# Designing a nanobody against a Vibrio DUF1449 family protein

The target is a DUF1449 family protein from Vibrio, possibly a single domain of it: SFYSSSFLNQHLSSVFLMVSELVSIPVNFYLSLYISAKLLSPLAPLFDKSKAFAKVDFIGMKAKVHSSEVNSQRGEIIVHHNGSEFLLDARILESDAPIEYGNDVVIVSLNKQKKYYIINQ

The starting nanobody, numbered sequentially along the chain: QVQLQESGGGSVQAGGSLTLSCAASGYTSSILEMGWFRQAPGKENEGVAAIDTGDGDTTYADSVKGRFTISRDNAKDTVYLRMNSLKPEDTAIYYCASLSRSSRPRLLRLYWGQGTQVTVSS

Computed backbone of the complex, before any changes:
Amino acid sequence: SFYSSSFLNQHLSSVFLMVSELVSIPVNFYLSLYISAKLLSPLAPLFDKSKAFAKVDFIGMKAKVHSSEVNSQRGEIIVHHNGSEFLLDARILESDAPIEYGNDVVIVSLNKQKKYYIINQ
Amino acid sequence: QVQLQESGGGSVQAGGSLTLSCAASGYTSSILEMGWFRQAPGKENEGVAAIDTGDGDTTYADSVKGRFTISRDNAKDTVYLRMNSLKPEDTAIYYCASLSRSSRPRLLRLYWGQGTQVTVSS
Repeated sequence: SFYSSSFLNQHLSSVFLMVSELVSIPVNFYLSLYISAKLLSPLAPLFDKSKAFAKVDFIGMKAKVHSSEVNSQRGEIIVHHNGSEFLLDARILESDAPIEYGNDVVIVSLNKQKKYYIINQ
Repeated sequence: QVQLQESGGGSVQAGGSLTLSCAASGYTSSILEMGWFRQAPGKENEGVAAIDTGDGDTTYADSVKGRFTISRDNAKDTVYLRMNSLKPEDTAIYYCASLSRSSRPRLLRLYWGQGTQVTVSS
């Protein structure tokens, strides 16, 4: 059996290091570009968040009640999207019970006059 | 805290032009971006164009690129949407909207105008 571990470890170690060095330069460069693109893509709204404004659609997103409550007459919610928080006016249907501060809600629609979002639980 | 008033809507024949205005008032120094959305009957709300109030960079929906131009005047409280080469599918209520800072630095607030009708007949 081969228990001359010193020779095999040195040889395998040297070959592994040479291959890893030759591969690591282009891999690290590509990973750096990829990671930078991925990090900047989710952060693009933070850096250029005002430039993405027209393409933001909150329907279907989760949010939290920010005001003391949301009822059919008043309320505010906060939704997180692309690293930013958005404070939106929100209402529930008159048939629904008010939803208190801190509860999770889902944004269902924007009302016809664009004054508030309809939410439910 | 921010109020938006649209104007300039109306009827025009296909191929024609219109310019919409949106005047902002109130706490306008908080505004980071202003833009236009539209909604046709039976259709989903669609973002049209937006302009950054700081650097003036613009964005457009693909359906209007090359035909619509958003701009902002020197007073920085009014934005315009110049709509050229209008098509019947551009018929909608156009809403001005603003994205503004609120009390926390990462918390943004959205304000809407009342809308102005644009009708393009064939």

All structures and binding outcomes described here come from computation rather than measurement.

## CDR3 beside target F53 and F86

What does A97P+S98R do to the starting design? In the binder's CDR3, A97 rests against target F53, which S98 only grazes. Predicted binding is weaker. Neither new residue keeps a steady contact, the binder shifts, and its L99 loses F53. Proline may distort the base of the loop, but its effect cannot be separated from that of arginine.

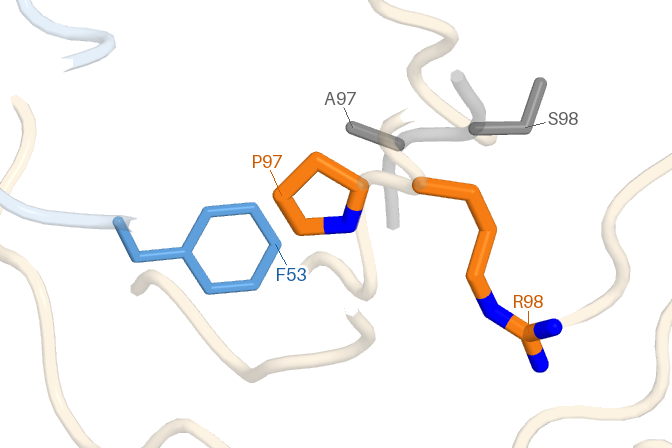
A97P+S98R near target F53, with old side chains in gray, new ones in orange and target residues in blue. These views use one predicted model apiece and draw its polar contacts as dashes; only those that persist from model to model count as bonds in the text.

How does an aromatic ring fare at binder position 99? L99F replaces a leucine lying against target F53 and F86. The replacement is computed to be unfavorable. Phenylalanine keeps both partners and adds target V56, so the contacts do not explain the result; the rigid ring may simply fit less comfortably.

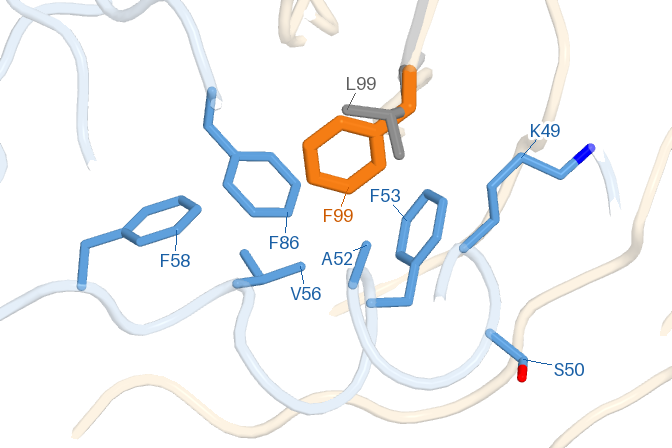
L99F among target F53, V56, F58 and F86.

What happens with L108Y? Binder L108 touches target F86, and its backbone hydrogen-bonds to the backbones of E85 and L87 in the same strand. Predicted binding is stronger. Tyrosine preserves these interactions and also reaches target P42 and S84, which may help in this setting. This mutant becomes the parent sequence, the best design so far and the basis for further replacements.

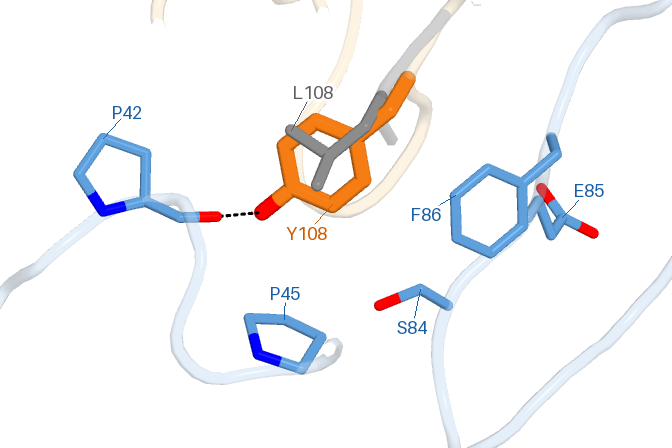
L108Y beside target P42, S84, E85 and F86, with the old binder laid onto the new pose.

Does the branching of residue 99 matter? L99I changes a leucine that now sits against target L43 and F86. Predicted binding is about the same, and the parent sequence stays. Isoleucine holds both contacts and adds target P42, apparently serving as an equivalent hydrophobic filler.

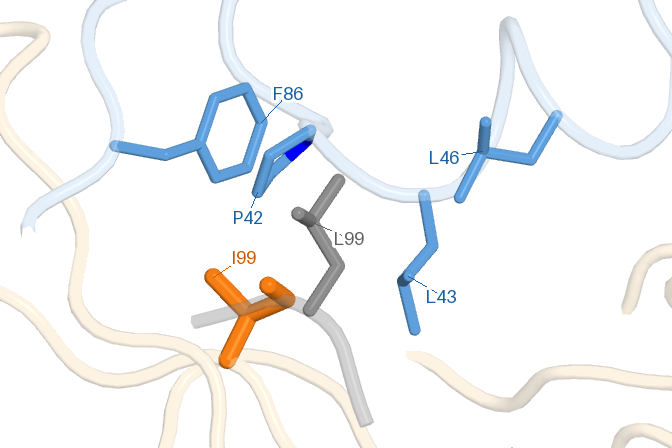
L99I near target P42, L43, L46 and F86.

## CDR1, CDR2 and the strand contact

What comes of G35L+R106H? Binder G35, in CDR1, scarcely reaches target F53. Binder R106 hydrogen-bonds to the backbone of target G83 and pairs backbone to backbone with E85. The modelled interface improves, and both replacements enter the parent sequence. The pose shifts, with L35 settling against target F53 and binder L110 against target V56, while H106 keeps only the E85 bond. Added hydrophobic packing is a plausible cause, though neither replacement is tested alone.

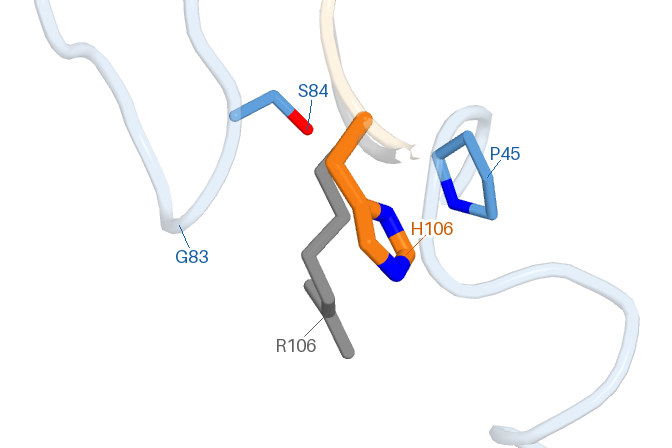
R106H near target P45, G83 and S84.

What is the effect of L32A+D52N? Neither binder residue, L32 in CDR1 or D52 in CDR2, has a steady partner on the target. The pair is computed to be roughly neutral and is not kept. The new side chains also stay clear of the target. Elsewhere, binder T59 gains target F53 and binder Y95 loses its hydrogen bond to the K112 backbone, changes that may offset each other.

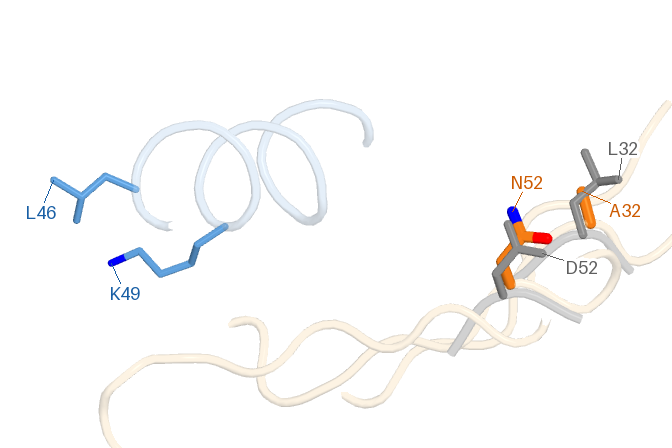
L32A+D52N, shown with target L46 and K49.

How does CDR3 respond to L99V+Y108W+R109L? Binder L99 touches target F86, Y108 lies along target residues S84 to L87, and R109 forms salt bridges with target E76 and D89. This mutant is predicted to impair binding. V99 retains F86 and W108 adds a hydrogen bond to S84, but L109 merely rests on L87. Binder R104 also loses its salt bridge to target E85, and binder A50 leaves F53 as T59 meets it. Lost charge pairing is a likely cause, although the other replacements may contribute.

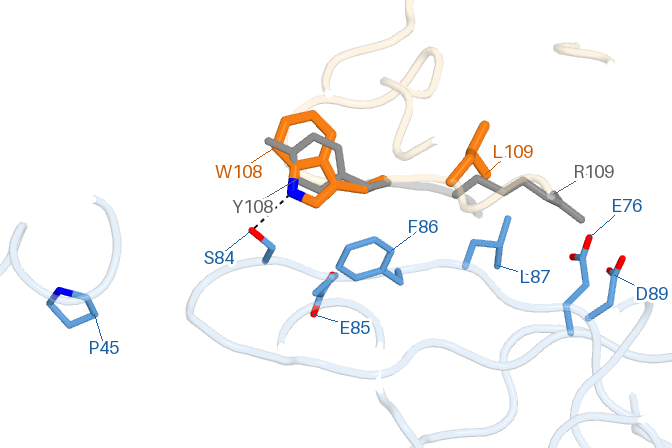
Y108W+R109L beside target E76, S84, F86, L87 and D89.

What follows from L35I+L107G? Binder L35 contacts target F53, while L107 covers target I78 and E85. Predicted binding is much weaker. I35 reaches both F53 and V56, but G107 hardly touches E85. Binder R104 moves against target H66 and I78, and binder F37 loses F53. Glycine probably leaves a gap and loosens the paired backbone, though I35 may share responsibility.

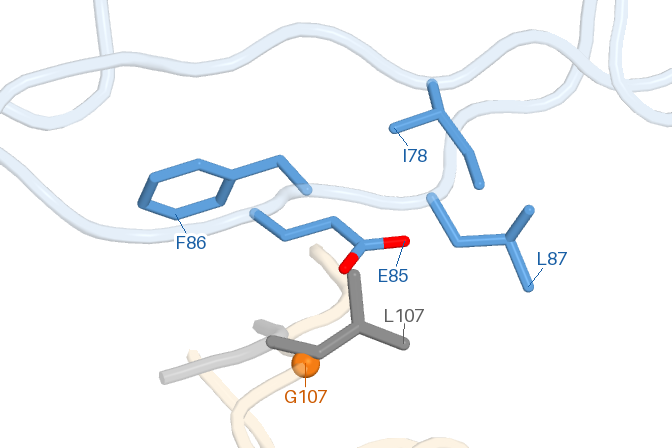
L107G opposite target I78, E85, F86 and L87.

And D52T+T59I+S102P? In the binder, D52 has no steady contact, T59 brushes target K49, S50 and F53, and S102 brushes target L87. The modelled interface deteriorates sharply. In a shifted pose, T52 meets target F47, I59 meets F47, K49 and F53, and P102 has no steady partner. Binder L35 loses F53, and framework residues Q39 and Y95 lose their hydrogen bonds to target K114 and K112. The new CDR2 contacts seem to come at the expense of established ones.

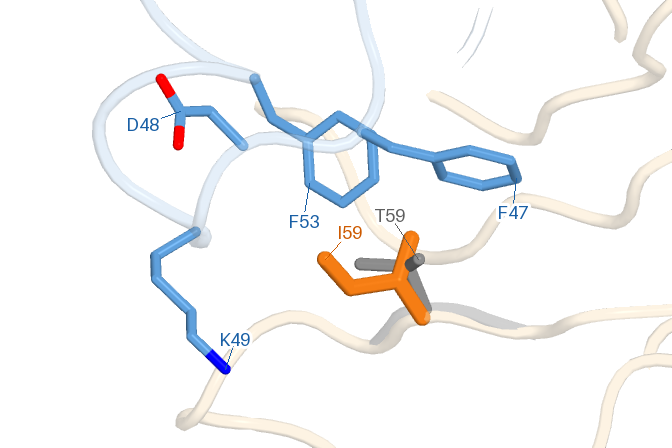
T59I near target F47, K49 and F53, with the old binder laid onto the new pose.

## Across the CDR3 loop

What does L32A+L99I+S102T bring? Binder L32 has no steady contact, L99 touches target F86, and S102 skims target L87. The combination is computed to be favorable and becomes the parent sequence. I99 spans target V56 and F86, while A32 and T102 make no lasting contact and binder Y95 loses its bond to target K112. The added V56 packing may help, but L99I alone was neutral earlier, so no single replacement can take the credit.

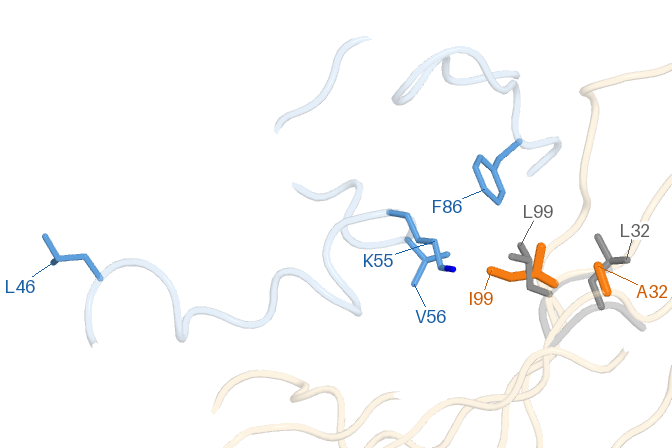
L32A+L99I, shown with target L46, K55, V56 and F86.

How does T53P+I99L+R109P compare? The binder's T53 has no steady contact, its I99 touches target V56 and F86, and its R109 pairs with target E76 and D89 while resting on L87. Predicted binding is far weaker. P53 makes no steady contact, L99 keeps only F86, and P109 keeps only L87. Binder L110 gains contacts with target L87 and L88, but binder E33, T59 and L107 lose target K55, A52 and F86, respectively. The missing salt bridges probably matter, and either proline could strain its loop.

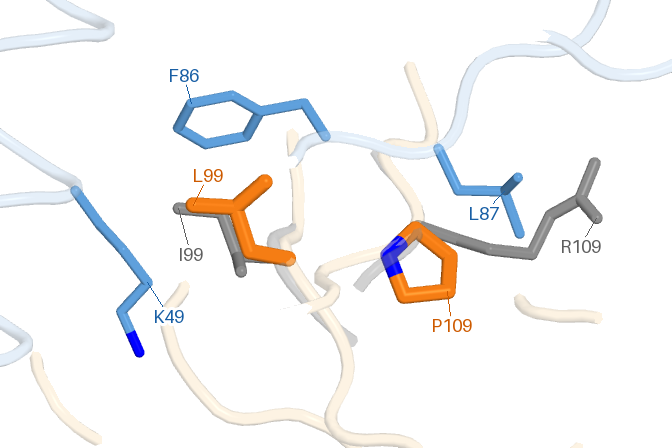
I99L+R109P near target K49, F86 and L87, with the old binder laid onto the new pose.

## Positions 35 and 108

What about L35I+T59I+Y108L? Binder L35 now only grazes target F53, T59 touches target A52, and Y108 contacts target S84 and F86 alongside its backbone bonds. The mutant is predicted to impair binding. I35 sits against F53, I59 adds K49 and F53, and binder L107 gains target L87. L108 keeps the backbone bonds and F86 but gives up S84. These mostly added contacts offer no clear explanation.

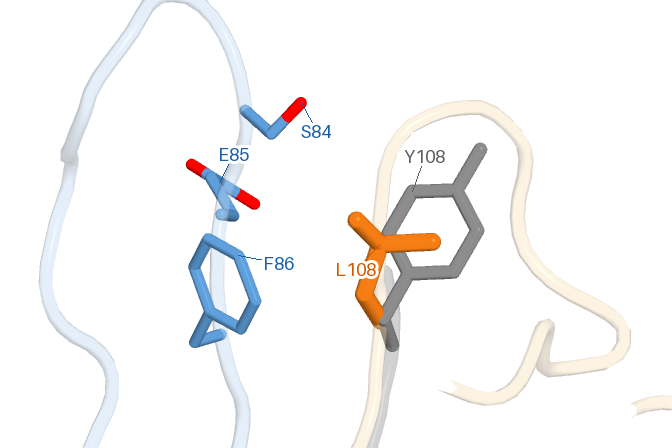
Y108L, from the combined mutant, beside target S84, E85 and F86.

What does Y108L do alone? It removes the binder ring lying against target S84 and F86. Predicted binding is essentially unchanged, and the parent sequence keeps tyrosine. Leucine again preserves F86 and the backbone bonds, while binder L107 gains target L87. Tyrosine's earlier advantage therefore seems to depend on context, and the previous mutant's decline points toward L35I, T59I or both.

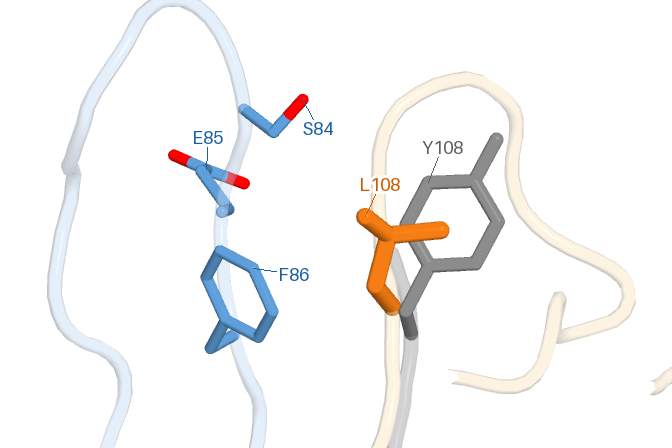
Y108L alone, beside target S84, E85 and F86.

How does isoleucine fare at both positions, in L35I+Y108I? Binder L35 lightly touches target F53, and Y108 lies on target S84 and F86. The pair is computed to be strongly unfavorable. I35 contacts F53, and I108 retains F86 and the backbone bonds but not S84. Binder L107 trades target F86 for L87, and binder T59 gains target K49. Branching next to the backbone may fit poorly at either position, but the contacts do not settle it.

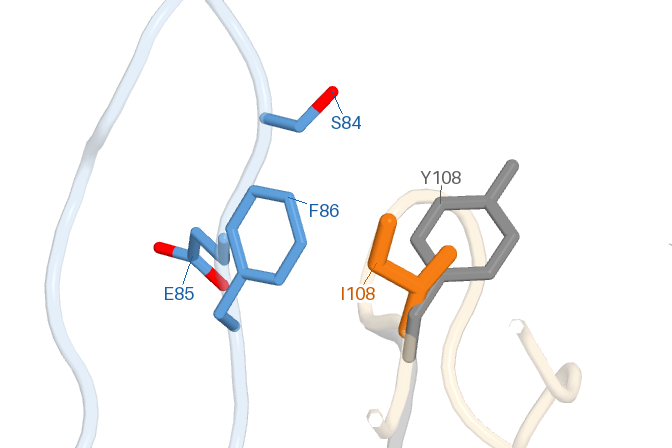
Y108I beside target S84, E85 and F86.

What results from L35G+I99K+Y108L? In the binder, L35 skims target F53, I99 contacts target V56 and F86, and Y108 contacts target S84 and F86. The modelled interface deteriorates greatly. G35 barely reaches F53, K99 lies against F53 and F86, and L108 loses S84. Binder E33 and A97 pick up F53, but E33 loses its salt bridge to target K55, and binder L110 loses target V56. Since Y108L alone is neutral, the likelier causes are the charge placed among aromatic rings and the lost bulk at position 35.

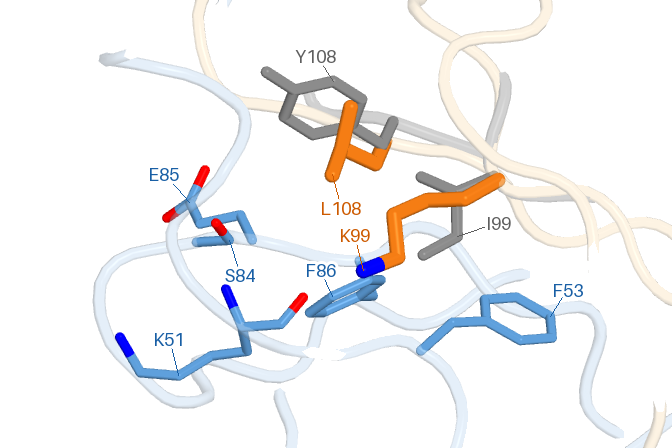
I99K+Y108L near target F53, S84, E85 and F86, with the old binder laid onto the new pose.

## The whole interface

The best design carries L32A+G35L+L99I+S102T+R106H+L108Y. Its predicted binding is far stronger than the starting design's, and its interface is modelled with confidence.

Its sequence is: QVQLQESGGGSVQAGGSLTLSCAASGYTSSIAEMLWFRQAPGKENEGVAAIDTGDGDTTYADSVKGRFTISRDNAKDTVYLRMNSLKPEDTAIYYCASISRTSRPHLYRLYWGQGTQVTVSS

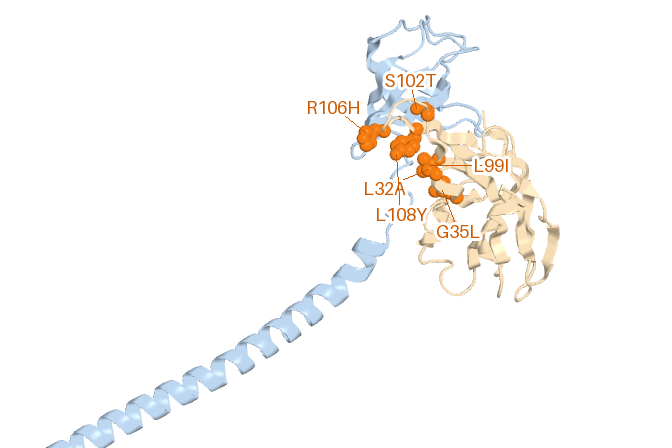
The final complex, with the target in pale blue, the binder in pale orange and side chains that differ from the start as orange spheres.

The predictions favor a CDR3 whose backbone pairs with target E85 and L87 through binder positions 106 and 108. Tyrosine or leucine suits position 108, and leucine suits 107. The target's hydrophobic F53, V56 and F86 are covered by binder F37, L110 and residue 99, where isoleucine or leucine is preferred to phenylalanine.

Charged and polar partners complete the modelled interface. Binder R109 pairs with target E76 and D89, R104 with E85, and E33 with K55. In the binder's framework, Q39 hydrogen-bonds to target K114, while Y95 and W112 rest against that same lysine.

The predictions also favor keeping binder L35 and R109, and avoiding glycine at 107, lysine at 99, isoleucine at 35 or 59, and new prolines in the loops. These cautions come from combined replacements, so the cost of each one is uncertain.